Nanobody substitutions against a DUF1934 domain-containing protein

The target is a DUF1934 domain-containing protein from Veillonellaceae.

Target sequence: MLKPVVVKIHSIQQDEIGKKTEFELVSTGTAHVQGDTQYIRYDERMMSEMDGVNTLVKVFPDQSISLVRTGKIHQHHDFRKGQEEDSIYALEDGDFQLHTKVYECQVDMQDGIGTIHLEYNLSLEGMFYNYTKLTITVQEDRA

Starting nanobody: QVQLVESGGGLVQPGRSLRLSCAASGYSISRFYNAWYRQAPGKQRELVASISRRGSTEYADSVKGRFTISRDNGKNTVYLQMNSLKPEDTAVYYCNVLLGFYWGQGTQVTVSS

Modelled complex:
Amino acid sequence: MLKPVVVKIHSIQQDEIGKKTEFELVSTGTAHVQGDTQYIRYDERMMSEMDGVNTLVKVFPDQSISLVRTGKIHQHHDFRKGQEEDSIYALEDGDFQLHTKVYECQVDMQDGIGTIHLEYNLSLEGMFYNYTKLTITVQEDRA
Amino acid sequence: QVQLVESGGGLVQPGRSLRLSCAASGYSISRFYNAWYRQAPGKQRELVASISRRGSTEYADSVKGRFTISRDNGKNTVYLQMNSLKPEDTAVYYCNVLLGFYWGQGTQVTVSS
Repeated sequence: MLKPVVVKIHSIQQDEIGKKTEFELVSTGTAHVQGDTQYIRYDERMMSEMDGVNTLVKVFPDQSISLVRTGKIHQHHDFRKGQEEDSIYALEDGDFQLHTKVYECQVDMQDGIGTIHLEYNLSLEGMFYNYTKLTITVQEDRA
Repeated sequence: QVQLVESGGGLVQPGRSLRLSCAASGYSISRFYNAWYRQAPGKQRELVASISRRGSTEYADSVKGRFTISRDNGKNTVYLQMNSLKPEDTAVYYCNVLLGFYWGQGTQVTVSS
């Protein structure tokens, strides 16, 4: 059964010269559980060009997560503490190689509600290095 | 090392113009999707204008006809020409690469009588 939720996302990014960028997104979405996997879906409405981007967060019983974005951006990230991977950041105008190294993946989620905290390094095409602290908070939308 | 530095912000009266600059270093702007975003106090950051690698442009409805994004590959700089400024355009303006992937520090634009 799909449960209406409010998804709050807080991101702090720091680049190689120490410049910090912080932003928050609040969106509505849905959560449900199927088997041992929790599924959270929301739209990214903070940026008008990303209005056509849907995000799915899968939370697995081993405390890893998968973040899938579709629409104007196509992206699939797996997050597990200590994991390092290459992936594709796909835009209408071309594909770009991402490199991700995960330092923290802390999951406190039950029945699609709770908090996820991620810390990771990210780079694109061997450039644009940044360290990201990302907190995702999911609360029931009891309207 | 990659860096984006915005400049050209300031305090202006309604109806006036400003041109923002985003000087890039450490990469070529022609390789990537470039954009301007803005964030007003108490609001979420929003896309203002974008220019693709092929030069195709898009604009938020609120700025169409008043703002123009452009680039100079020789100076490795992206521009935002802002005409007919309104108080609603007051915000910190951010240069951006790849639709939210990498950001400049921002430059303040204040439109007030």

All structures here are computed, and every effect on binding is estimated from those models rather than measured.

The first mutant combines F32H in the binder's CDR1 with V97F in CDR3, and is predicted to bind much more weakly than the starting design. Originally, F32 lies against the target's hydrophobic F96, L124, M127 and F128, and V97 also meets target F128. The mutant cannot be placed reliably, so its contacts are unknown. Histidine may be too polar for this patch, or phenylalanine too bulky at 97, but the effects cannot be separated. The starting design remains the template on which mutants are built.

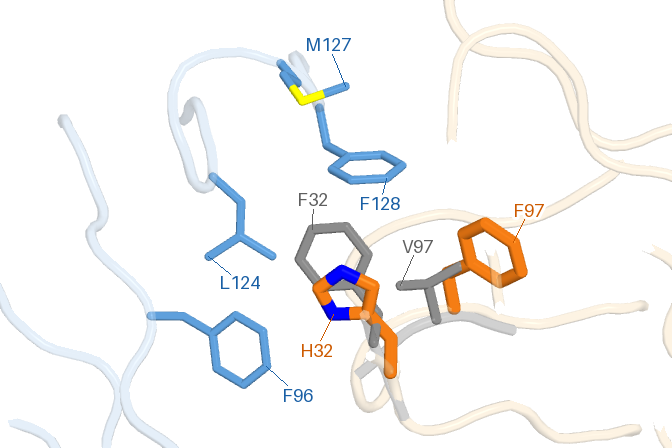
F32H and V97F near target F96, L124, M127 and F128, with old side chains gray, new ones orange and target residues blue. Dashes in these pictures mark polar contacts in a single prediction; some don't hold up in repeat predictions, and the text doesn't count them.

F101I, in CDR3, is predicted to bind more tightly. The phenylalanine contacts target Y89, L98, L122, L124 and F128. Isoleucine keeps Y89, L124 and F128 while giving up the others, and binder L99 gains contact with target I73. The smaller, still hydrophobic side chain may let the loop settle more favorably. F101I enters the template.

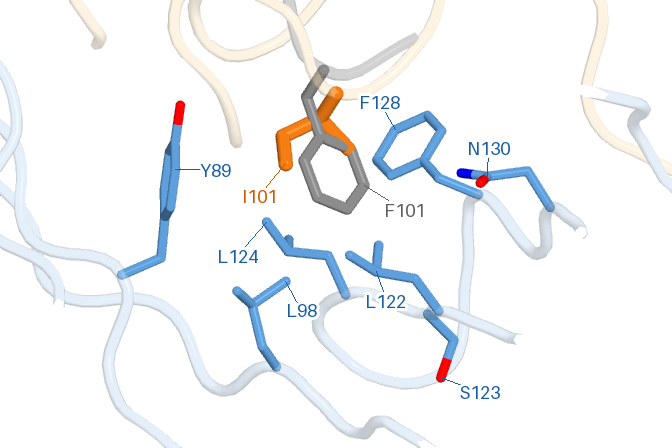
F101I among target Y89, L98, L122, L124 and F128.

With F32N, predicted binding is far weaker. The ring that rests on target F96, L124, M127 and F128 gives way to a small polar amide, and no dependable binding arrangement emerges. Because this substitution stands alone, it points to position 32 as an important hydrophobic anchor. The template keeps F32.

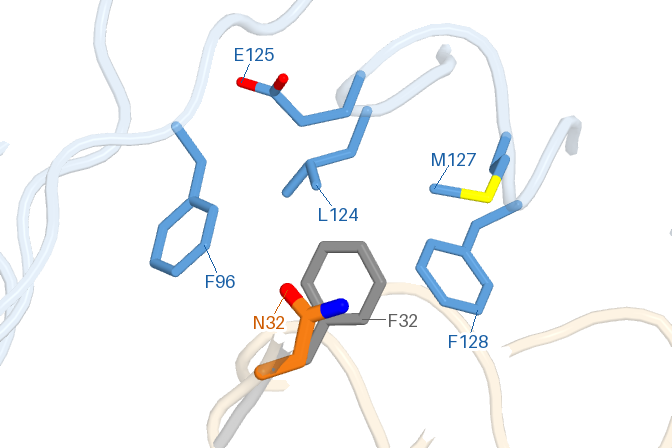
F32N, overlaid on the template's pose, beside target F96, L124, M127 and F128.

Y27W in CDR1 together with S56E in CDR2 is predicted to bind much more weakly. Y27 touches target F128, and tryptophan reaches M127 as well. S56 has no consistent partner, whereas glutamate sits near the similarly charged target E92. Elsewhere, binder R45 and L98 gain packing, but I101 loses target F128, Q105 loses target K19, and L99 loses its backbone hydrogen bond to target Y89. Charge repulsion or displacement by the larger ring could be responsible. Neither substitution is kept.

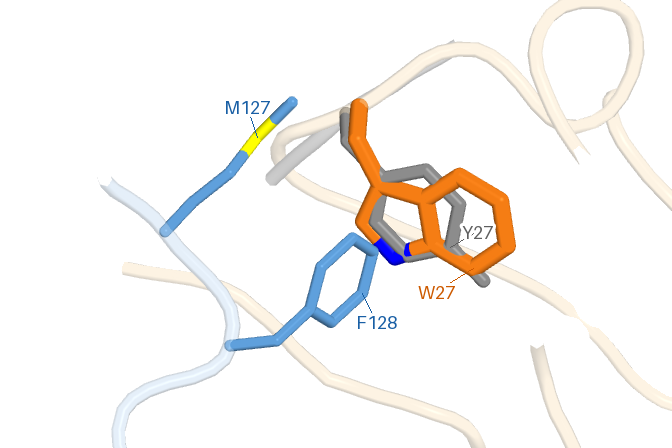
Y27W beside target M127 and F128.

The CDR3 substitution L99Y tightens predicted binding. Leucine lies against target K72 and I73, while tyrosine contacts K72 and L91 and preserves the backbone hydrogen bond to target Y89. Binder R53 also gains a salt bridge to target D93. An aromatic ring with a polar tip plausibly suits a site where a lysine borders hydrophobic residues. The template now carries F101I and L99Y.

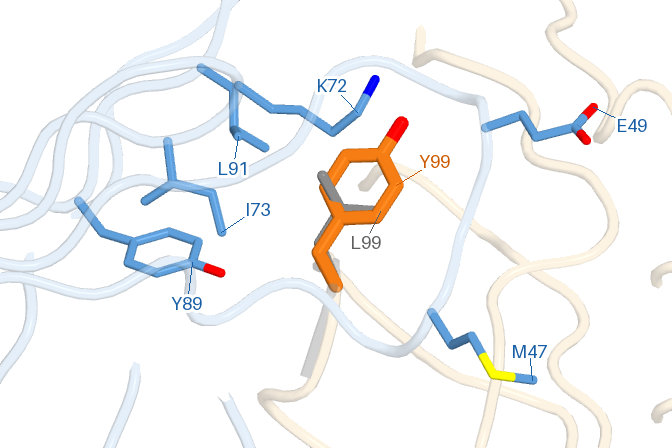
L99Y with target M47, K72, I73, Y89 and L91.

A mutant carrying I29L and Y33D, both in CDR1, is predicted to bind more tightly. Position 29 has no persistent target contact before or after. Y33 rests on target L91 and D93 and hydrogen bonds to the latter; aspartate loses these interactions and puts a negative charge near D93. The local contacts therefore do not explain the gain.

Changes farther away may contribute. Binder R45 now meets target F23, binder L98 meets target Y89, I101 makes a backbone hydrogen bond to target N130, and binder D61 is no longer near the like-charged target E49. Against that, binder L47 and Y99 lose backbone hydrogen bonds. Both substitutions join the template, with their individual effects unresolved.

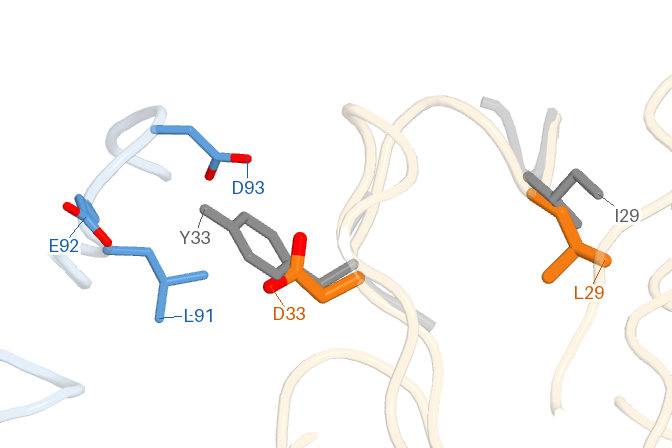
Y33D and I29L, with target L91, E92 and D93.

E58D, in CDR2, leaves predicted binding essentially unchanged. The glutamate touches target M50 and forms a salt bridge with target K72, while lying near the acidic target D51. The shorter aspartate retains only that proximity to D51. Meanwhile, binder L47 gains contact with target M47, and binder E46 is no longer close to the like-charged target E49. These shifts may compensate, or the salt bridge may be worth little. The template retains E58.

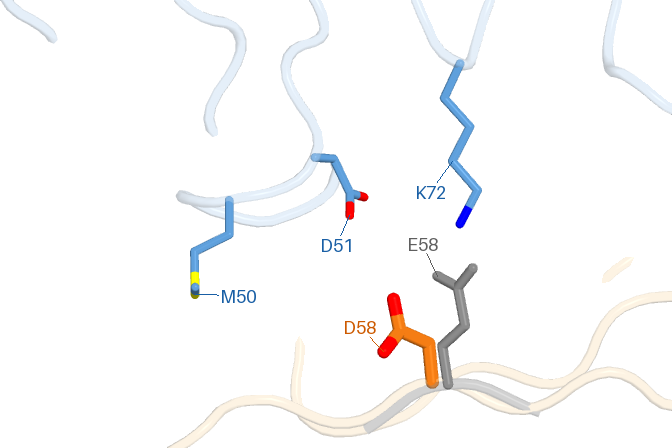
E58D near target M50, D51 and K72.

L98P, in the binder's CDR3, is predicted to bind far more weakly. Leucine nestles against target Y89, F96 and L124, and its backbone hydrogen bonds to Y89. Proline keeps only the L124 contact. It has no backbone NH, reaches less far and constrains the loop, any of which could contribute to the loss. Leucine stays.

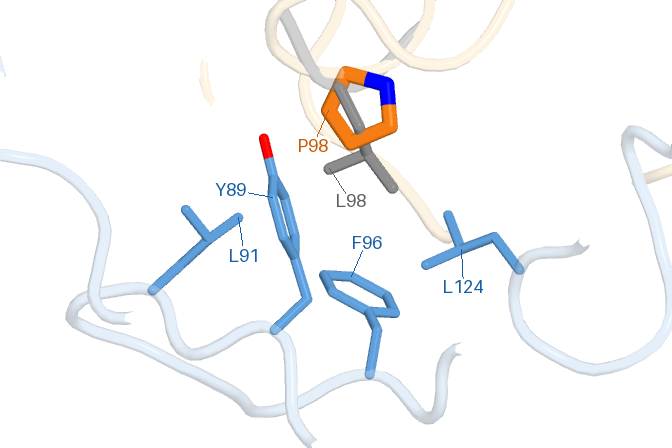
L98P facing target Y89, L91, F96 and L124.

Pairing R54Q in CDR2 with Y99Q in CDR3 weakens predicted binding. Position 54 stays against target D93 and adds a hydrogen bond to it. In the current template, Y99 contacts target M47, K72, I73 and L91 and hydrogen bonds to K72, but glutamine reaches only M47. Losing the ring's broad contact seems the likelier cause, although neither substitution is tested alone. The pair is not carried forward.

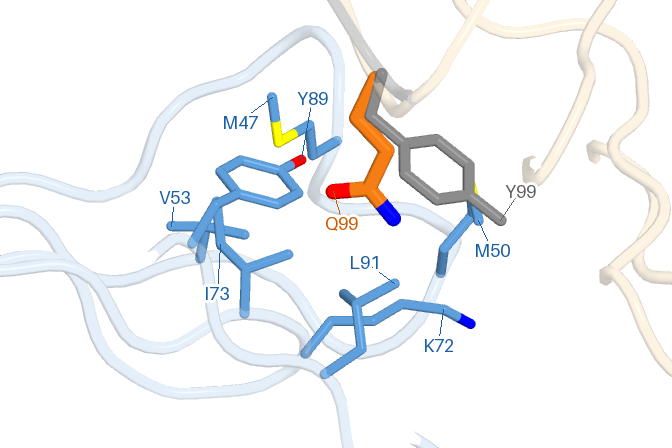
Y99Q with target M47, K72, I73 and L91.

The CDR3 mutant with L98A and Y99R is predicted to bind much more weakly. Alanine preserves the backbone hydrogen bond to target Y89 but loses leucine's packing against Y89, F96 and L124. Arginine still touches target K72, I73 and L91, and adds a salt bridge to target D51 and a backbone hydrogen bond to Y89. However, it loses target M47 and brings a positive charge near K72. The new polar bonds apparently cannot offset the lost packing, the repulsion, or both. The template is unchanged.

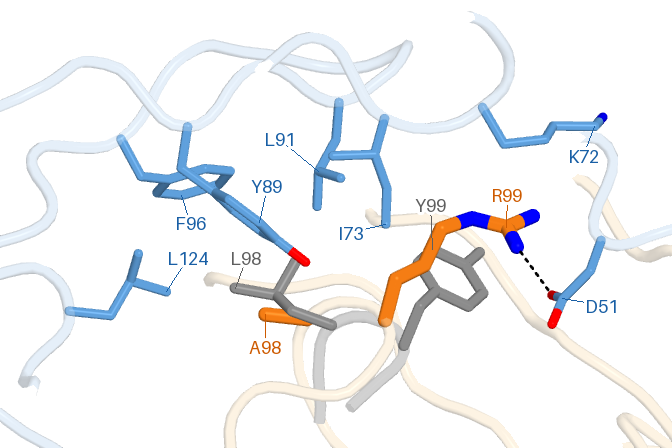
Y99R and L98A among target D51, K72, I73, Y89, L91, F96 and L124.

Y102D, also in CDR3, brings a large drop in predicted binding. Tyrosine lies against target D15 and F128 and hydrogen bonds to D15. Aspartate still touches F128 and gains a salt bridge to target K19, but replaces the D15 bond with a pairing of negative charges. That exchange probably costs more than the salt bridge returns. Binder F32 also loses target L124, and binder R45 loses its hydrogen bond to target T21. Y102 is retained.

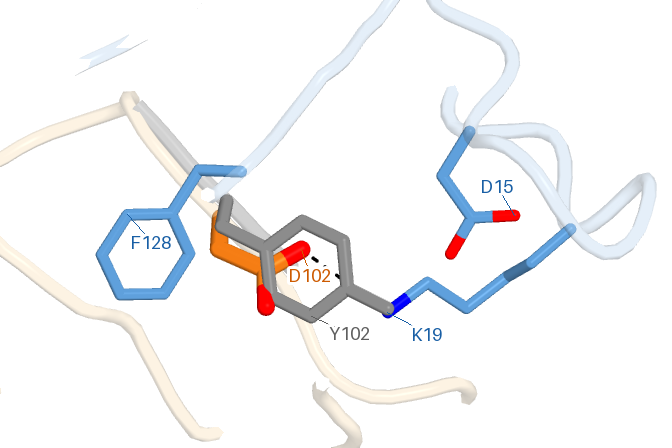
Y102D beside target D15, K19 and F128.

F32I, in CDR1, is predicted to bind far more weakly. Where phenylalanine spans target F96, L124, M127 and F128, isoleucine reaches only F96. Binder I101 also trades target F128 for L122, and Y99 loses target I73. Taken with F32N, this suggests that hydrophobicity alone is insufficient and that the patch needs the ring's breadth and shape. F32 remains in the template.

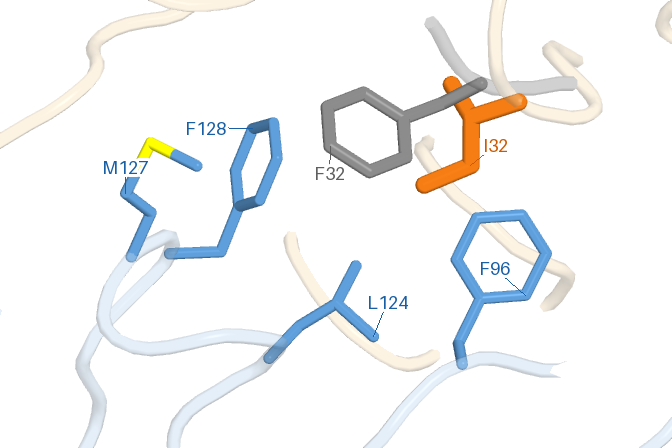
F32I with target F96, L124, M127 and F128.

The binder mutant L98M is predicted to bind about as tightly as the template. Methionine preserves leucine's backbone hydrogen bond to target Y89 and its contacts with Y89, F96 and L124, and adds target L91. Unlike proline or alanine, it appears long enough to fill this hydrophobic site, though the added contact brings no clear benefit. The template keeps leucine.

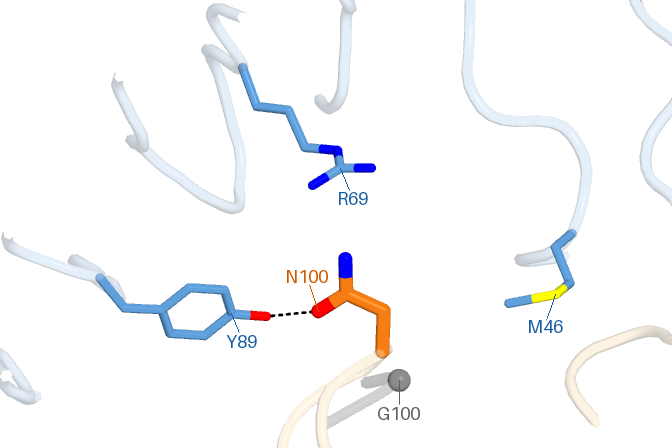
L98M facing target Y89, L91, F96 and L124.

With G100N in CDR3, the nanobody is predicted to bind more weakly. Glycine only grazes target Q13, whereas asparagine makes a backbone hydrogen bond to it, and Y99 gains a hydrogen bond to target E44. However, binder framework residues R45 and W103 both lose contact with target F23. Glycine may permit a loop shape that keeps the framework seated, and it stays in the template.

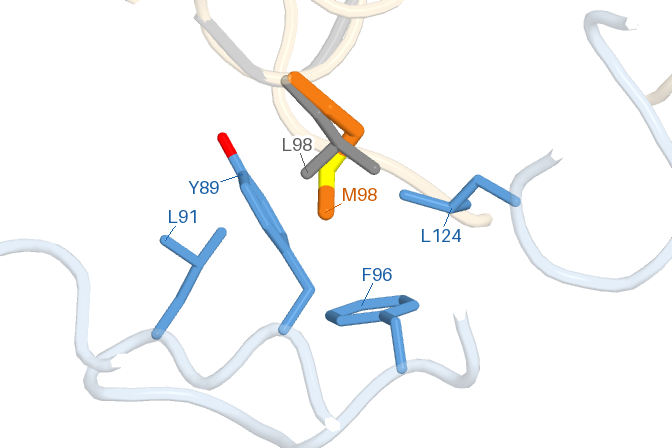
G100N near target M46, R69 and Y89.

Y102E is predicted to bind more weakly. Like aspartate, glutamate keeps the contact with target F128 and forms a salt bridge with target K19, but loses tyrosine's hydrogen bond to target D15 and places a like charge nearby. It also hydrogen bonds to target N130, which may help explain why the penalty is milder than for Y102D. The substitution is not adopted.

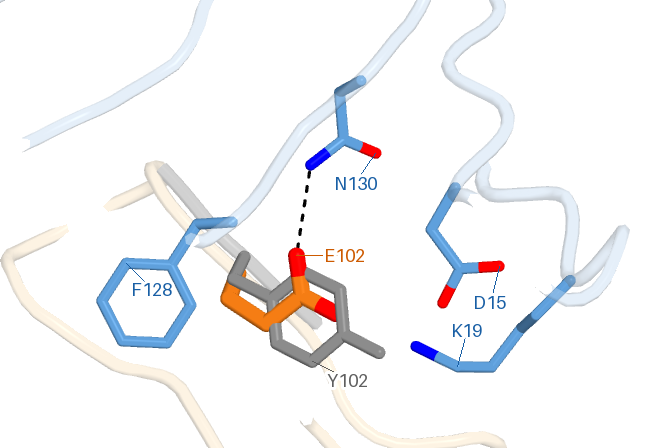
Y102E beside target D15, K19, F128 and N130.

The best design overall carries I29L, Y33D, L99Y and F101I. It is predicted to bind much more tightly than the starting nanobody, and its interface is modelled with confidence.

Final sequence: QVQLVESGGGLVQPGRSLRLSCAASGYSLSRFDNAWYRQAPGKQRELVASISRRGSTEYADSVKGRFTISRDNGKNTVYLQMNSLKPEDTAVYYCNVLYGIYWGQGTQVTVSS

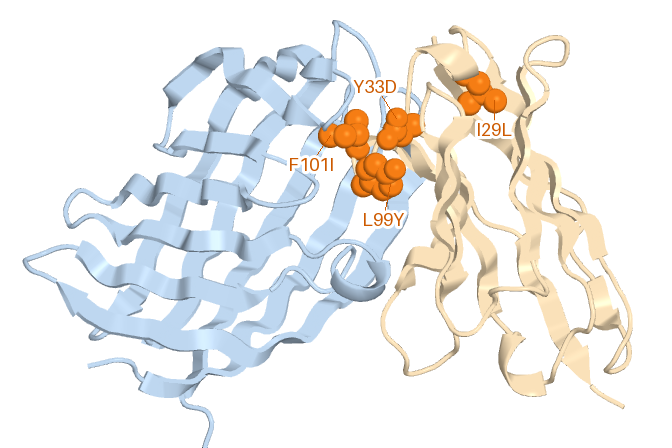
The whole final complex, with the target pale blue, the binder pale orange and the side chains of I29L, Y33D, L99Y and F101I as orange spheres.

The predictions favor a binder that covers the target's hydrophobic surface around Y89, F96, L124, M127 and F128 with well-fitted side chains. On the binder, that means phenylalanine at 32, leucine or methionine at 98, and isoleucine over phenylalanine at 101. Tyrosine is favored where packing meets polar groups: at 99, against target M47, K72, I73 and L91, and at 102, between target D15 and F128. Glycine is preferred to asparagine at 100, either acidic residue serves at 58, and L29 and D33 are supported only as a pair.

The predictions argue against smaller or polar residues at binder position 32, proline at 98 and acidic residues at 102. Y27W with S56E, F32H with V97F, R54Q with Y99Q, and L98A with Y99R are disfavored as combinations. Across these mutants, a new salt bridge or hydrogen bond is no guarantee of tighter predicted binding, particularly when it comes with lost hydrophobic packing.